Designing a minibinder against a Chloroflexota activator of HSP90 ATPase

A protein surface made of polar strands, charged helices and a few greasy loop residues poses an awkward chemical problem. A binder has to replace the water it strips from polar groups with hydrogen bonds of its own, while also finding enough nonpolar surface to bury. Our target, the activator of HSP90 ATPase from Chloroflexota, offers such a site.

The target sequence: MIPPAFDGTTRLTVQRTFPAARERVFRAWTQREALIQWFRPEGKGIIISKLEVQVGGSFCFDLADGSDTLVGTYLEIVRPEKLVFTWSSAATNNKETVVTVEFSEHGLVTQVVLTHERFSNKAMRSLHQAGWLSLLDQLDNSYLHHS

The 73-residue starting binder: MITYKAKVGPYSEKEDKELILTFKIILDENGNPTAKPLNKLKTKEERKIAEELRKQIIRQERKAYKEARKRLQ

Modelled complex:
């Protein structure tokens, strides 16, 4: 795994290469059926009450144990290479943050570069960096590795 | 063209130094990924940190390619 790096006090960047075509990786981020399989913060399942994958559309993911709700709005969608969306939850102290996900295919694999910014402090940023690394492991191991 | 850009450090609030490293990913003659460093680094310590990161990137890329190839068989 490539070591994560801090990118200032309010921004993080993580990178991961997946053994799948860019279209498949992109769909894993945008389709309900895929998200419920791999997007498991802290190992918890989600209930998707809203998923409108269009600019100005919203998403709402309730953690299945009721401990948090993740909400956001899509700011930019360039299929199949880029997503930008807002992000807020109890873990961001209900402050709006911004996530950018970029997908680059090379050969048989796809590189994902995820940037998450506008955190209120370093501790919040570091917590989310650890969370994203875990989620990208789940995407790789629990979803993209299955035929 | 795919590159990796990584900030190495600060690893904690106690370490303020950071090093920005960039690698170009290319395929060797056998179709296996490798990483070419793009930074000019001045100290032996910096070059050692960069070489360790380069090896990690190569391992991750090769693991992904190996898995992708299995699915084509």
């Amino acid at each position: 795994m490539i070591p994560p790096a801090f990118d200032g006090t309010t921004r993080l960047t993580v990178q991961r290469t997946f053994p799948a075509a860019r279209e498949r990786v992109f769909r894993a981020w945008t389709q309900r059926e895929a998200l419920i399989q791999w997007f498991r913060p802290e190992g918890k399942g989600i209930i998707i009450s809203k998923l409108e994958v269009q600019v100005g559309g919203s998403f709402c993911f309730d953690l299945a144990d009721g401990s948090d709700t993740l909400v956001g709005t899509y700011l930019e969608i360039v299929r199949p290479e880029k997503l930008v969306f807002t992000w807020s939850s109890a873990a961001t102290n209900n402050k709006e943050t911004v996530v950018t996900v970029e997908f680059s295919e090379h050969g048989l694999v796809t590189q994902v570069v995820l940037t998450h910014e506008r955190f209120s402090n370093k501790a919040m940023r570091s917590l989310h960096q650890a969370g994203w690394l875990s989620l990208l492991d789940q995407l790789d191991n629990s979803y993209l590795h299955h035929s | 063209m795919i590159t990796y850009k990584a900030k190495v450090g600060p690893y904690s609030e106690k370490e303020d130094k950071e090093l920005i490293l960039t690698f170009k990913i290319i395929l060797d003659e056998n179709g296996n990924p490798t990483a070419k460093p793009l930074n000019k680094l001045k100290t032996k310590e910096e070059r050692k940190i960069a070489e360790e990161l380069r090896k990690q990137i190569i391992r991750q890329e090769r693991k992904a390619y190996k898995e992708a190839r299995k699915r084509l068989q």

All structures and effects on binding described here come from computation, and none from experiment.

At the start, the binder's first strand makes backbone hydrogen bonds to target Q15 and Q111, while its helix lies across target T17, P19 and the stretch from H106 to V109. Each mutant is built on the best design so far, called the baseline, and compared with it. Replacements are always in the binder.

The first mutant, S to A at position 12, is predicted to bind less avidly than the baseline. S12 sits in the first strand with no steady target contact, yet removing its hydroxyl leaves the binder without a reliable placement. The contacts do not explain this, and the serine stays.

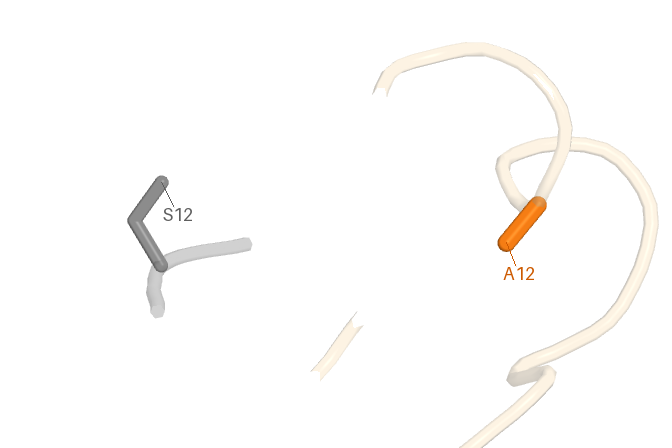
S to A at position 12, overlaid on the earlier pose with no target residue near enough to draw; close-ups show old side chains in gray, new ones in orange and target residues in blue. Here and below, any dashes link polar atoms that lie close in one sampled model; some don't hold up in repeat predictions, and the text doesn't count them.

Y to F at position 4 is a probable impairment. This first-strand tyrosine rests against target I2 and Q15 and hydrogen-bonds to target T17. Phenylalanine keeps the ring but lacks the hydroxyl, and the mutant's placement is uncertain. The lost hydrogen bond is a plausible cause.

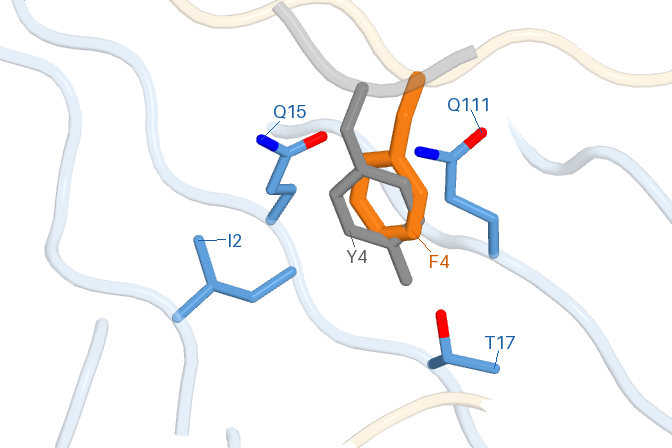
Y to F at position 4, with target I2, Q15, T17 and Q111.

With Q to M at position 60, predicted binding is far down against the baseline. This helix glutamine only grazes target I2, Q15, R16 and T17. Methionine brings a nonpolar chain to a mostly polar patch, and no dependable complex emerges, but such faint contacts hardly account for so large a loss.

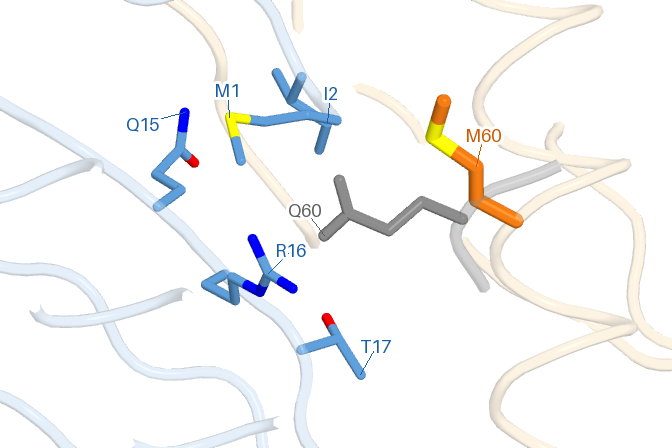
Q to M at position 60, overlaid on the earlier pose, with target M1, I2, Q15, R16 and T17.

Next come Y to F at position 11, K to I at position 36 and Y to W at position 65, and the computed call is that binding is up by a large margin. Strand positions 11 and 36 have no steady target contact before or after. In the helix, Y65 hydrogen-bonds to the backbone of target H106 and leans on L108 and V109. W65 gives up that bond but covers target H106, G107, L108 and V109, a sensible use of a broad indole ring. Binder Q60 and K63 also come up against target R16. The tryptophan is the most visible change, though none of the replacements is tested alone. All three enter the baseline.

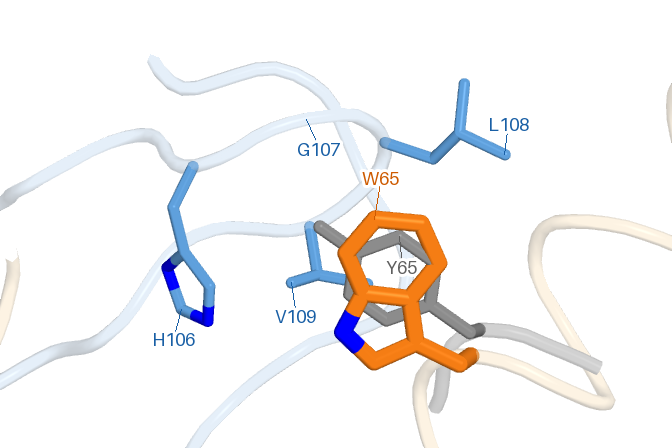
Y to W at position 65, with target H106, G107, L108 and V109.

The mutant with E to A at position 67 is predicted to bind much more loosely. From the helix, E67 lies against target P19 and H145 and hydrogen-bonds to the histidine. Alanine has neither the reach nor the polar tip to do this, which may be why the binder finds no settled position.

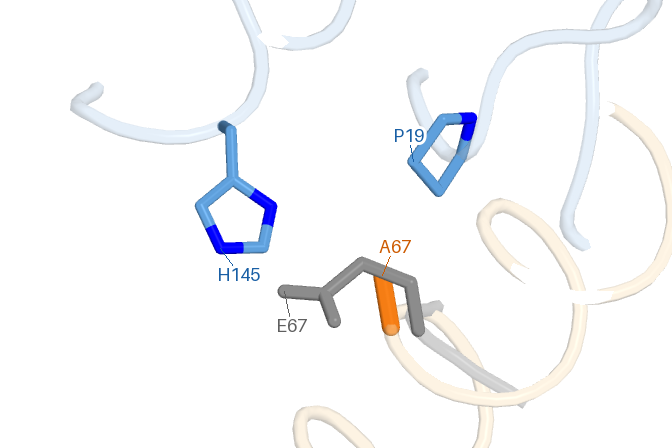
E to A at position 67, with target P19 and H145.

K to T at position 5 is expected to make binding far less avid. In the first strand, K5 hydrogen-bonds to target Q15 through its backbone, so threonine can keep that bond, and it adds packing on target A5 and F6. Elsewhere, binder I2 regains a contact with target S104, while binder Q60 and K63 move off target R16. The cause of the loss is unclear, but added contacts evidently need not improve a design.

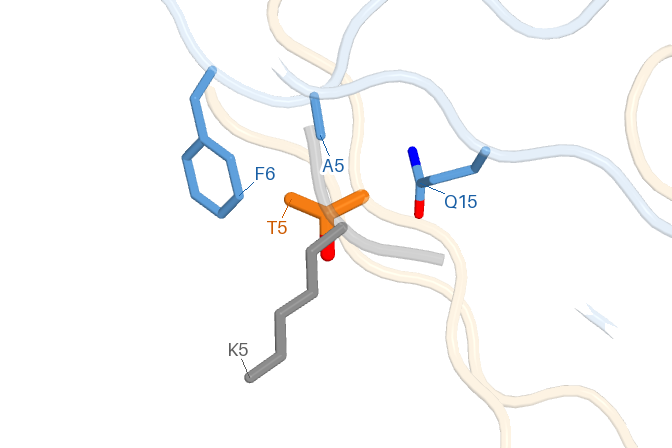
K to T at position 5, with target A5, F6 and Q15.

Combining I to V at position 2, A to T at position 64 and E to Q at position 67 is a probable impairment, and a severe one. In the baseline, I2 touches target H106 and Q111, A64 fits against target T17 and V109, and E67 bonds to target H145. The mutant shortens the first, adds a branch to the second and neutralizes the third. It has no trustworthy pose, and the blame cannot be divided.

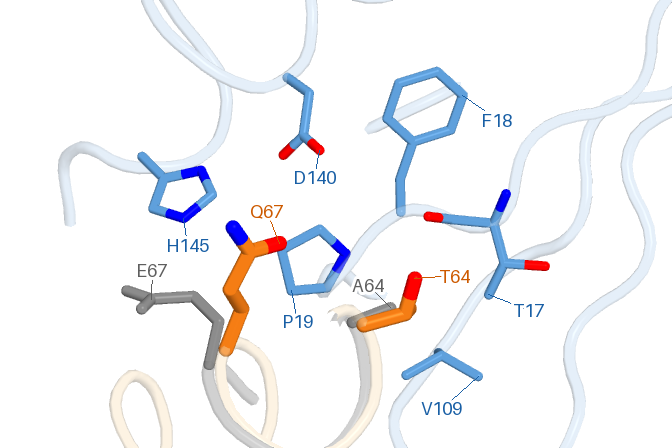
A to T at position 64 and E to Q at position 67, overlaid on the earlier pose, with target T17, F18, P19, V109, D140 and H145.

With I to L at position 2, P to L at position 37 and W to Y at position 65, expected binding is far below the baseline. The isoleucine against target H106 and Q111 changes shape, a third-strand proline with no steady target contact goes, and the ring on the target's H106 to V109 stretch shrinks. The complex becomes uncertain. Losing the indole could be responsible, but so could either companion.

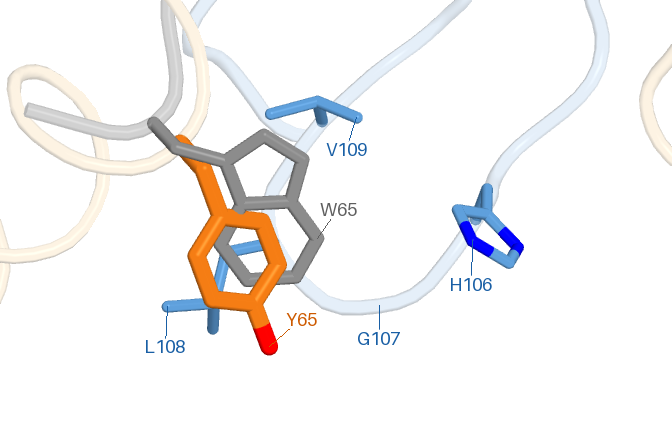
W to Y at position 65, with target H106, G107, L108 and V109.

For Y to F at position 4, now on the baseline carrying W65, the prediction is that binding is sharply down. Y4 still rests on target Q15 and bonds to T17, and without its hydroxyl the binder again cannot be placed reliably. The same direction in two backgrounds suggests that the hydroxyl matters in this pose.

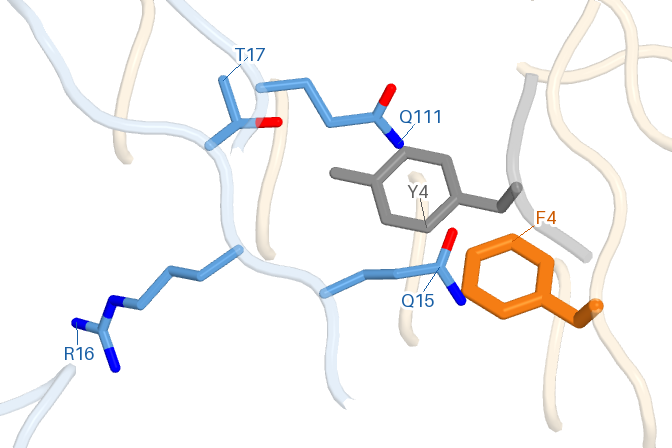
Y to F at position 4, overlaid on the earlier pose, with target Q15, R16, T17 and Q111.

The mutant with K to T at position 5, I to L at position 25 and W to Y at position 65 is modelled as binding much more loosely. T5 keeps the backbone bond to target Q15, and second-strand residue 25 only brushes the target in either form. Y65 covers target G107, L108 and V109 but misses H106. Binder Y4 loses its bond to target T17, and the approaches to target R16 disappear. Since the threonine is very costly by itself, we cannot pin this result on the smaller ring.

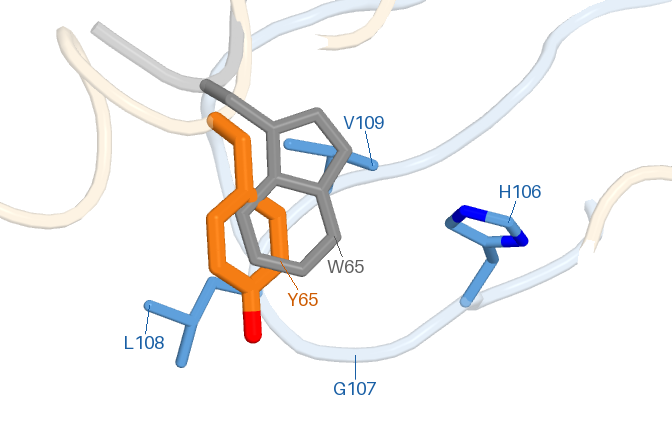
W to Y at position 65, with target H106, G107, L108 and V109.

The variant with P to V at position 10 is predicted to bind more avidly than the baseline. Neither residue makes steady contact with the target, but the whole pose shifts. Binder G9 now pairs backbone to backbone with target T13, Y4 moves onto target H106, and the backbone of K5 bonds to target Q111. Binder I2 and T3 give up their contacts with that region. Proline lacks a backbone NH and disrupts strands, whereas valine favors them, so a more regular first strand may permit the new pairing. V10 joins the baseline.

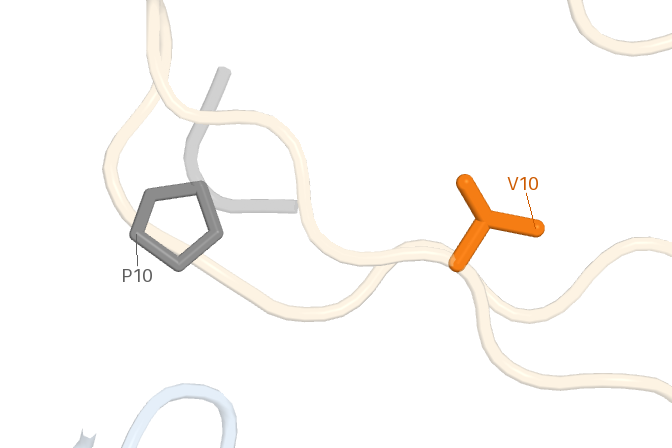
P to V at position 10, with the old binder overlaid on the new pose and no target residue near enough to draw.

A to Y at position 64 is a probable impairment of large size. The alanine's methyl group sits directly against target T17, and with tyrosine there the binder has no convincing placement. The helix probably lies too close to admit a ring, a reading consistent with the earlier mutant containing T64.

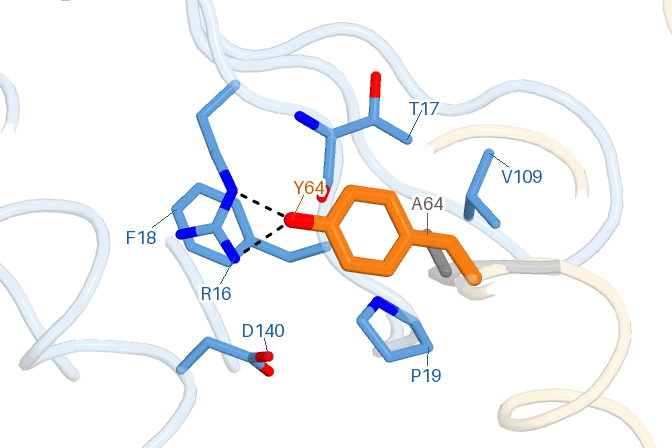
A to Y at position 64, with target R16, T17, F18, P19, V109 and D140.

With Y to F at position 4, G to E at position 9 and W to Y at position 65, computed binding is far down. F4 stays on target H106 and also reaches Q111. E9 touches target L12 and T13 and hydrogen-bonds to T13, but the backbone-to-backbone pairing made by glycine is gone. Y65 keeps only target L108 and V109. Binder F11 also leaves target R125, and binder E18 switches its salt bridge from target R11 to R125. Disturbed strand pairing and reduced loop coverage are both reasonable suspects.

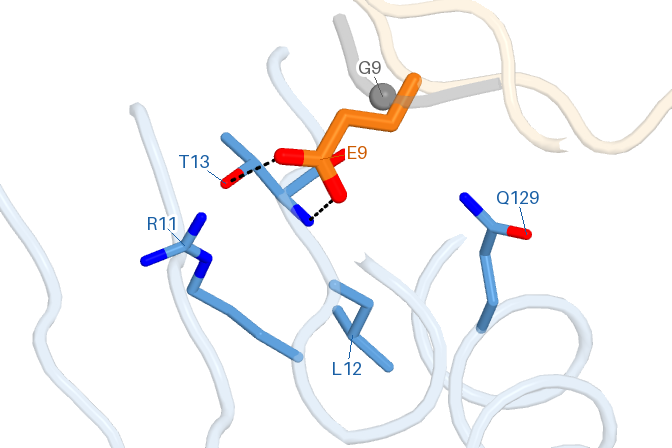
G to E at position 9, with target R11, L12, T13 and Q129.

For Y to F at position 4, A to V at position 6 and F to L at position 11, the predicted call is binding steeply down. All lie in the first strand. In the baseline, Y4 rests on target H106, A6 skims target Q15 and Q111, and F11, in the shifted pose, lies against target K122 and R125. An aromatic face suits those long cationic side chains, and leucine offers none. With no dependable pose for the mutant, however, no single cause stands out.

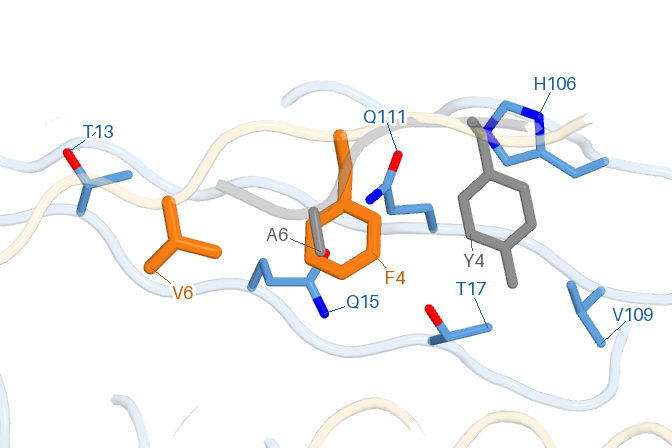
Y to F at position 4 and A to V at position 6, overlaid on the earlier pose, with target T13, Q15, T17, H106, V109 and Q111.

The mutant with E to L at position 18 is expected to bind more loosely. From the second strand, E18 packs against target R11 and L12, forms a salt bridge with R11 and hydrogen-bonds to the backbone of T13. Leucine loses all of this and touches only target G8. The site appears to call for a carboxylate.

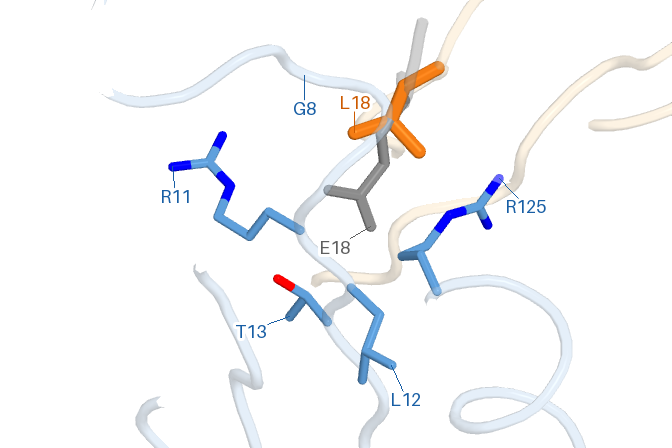
E to L at position 18, with target G8, R11, L12, T13 and R125.

The variant with Q to Y at position 60 is predicted to bind about as well as the baseline. Glutamine scarcely reaches target R16, whereas tyrosine packs against it, and binder E18 gains a salt bridge to target R125. These additions bring no net predicted gain, so glutamine stays. Bulk is tolerated here, which argues against size alone explaining the methionine result, although that came from a different baseline.

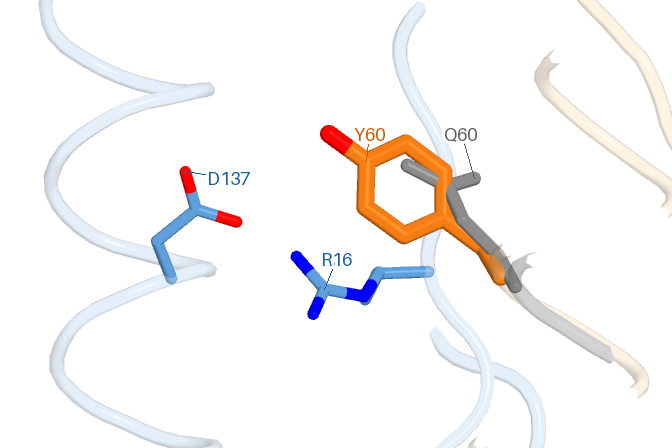
Q to Y at position 60, with target R16 and D137.

The best design overall carries V10, F11, I36 and W65. It has a confidently modelled interface and is predicted to bind far better than the starting design.

Its sequence: MITYKAKVGVFSEKEDKELILTFKIILDENGNPTAIPLNKLKTKEERKIAEELRKQIIRQERKAWKEARKRLQ

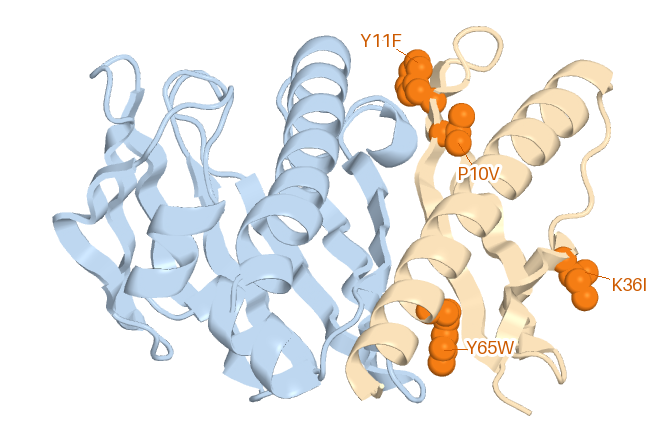
The whole final complex, with the target in pale blue, the binder in pale orange and side chains that differ from the start as orange spheres.

What does this target want? Along the binder's first strand, the predictions favor backbone hydrogen bonding: G9 with target T13 and Q129, and K5 with target Q111, with valine preferred to proline at position 10. They favor keeping tyrosine at position 4, which ends up on target H106. Binder F11 lies against target K122 and R125, while acidic D16 and E18 pair with target K122 and R11, respectively. Of these last three, only E18 is tested alone.

Along the binder's helix, the predictions favor a small residue at position 64 against target T17, which E61 also hydrogen-bonds, and glutamate at position 67 beside target P19. The best designs have tryptophan at position 65 over target H106 to V109, though its contribution is never isolated. Binder A68 and L72 supply nonpolar cover for target L108, K63 pairs with target D140, and R71 bonds to the target backbone at P19 and L144.

The predictions disfavor bulk at position 64 and the loss of the carboxylate at 18 or 67. In the backgrounds tested, they also disfavor phenylalanine at 4, threonine at 5, alanine at 12 and methionine at 60.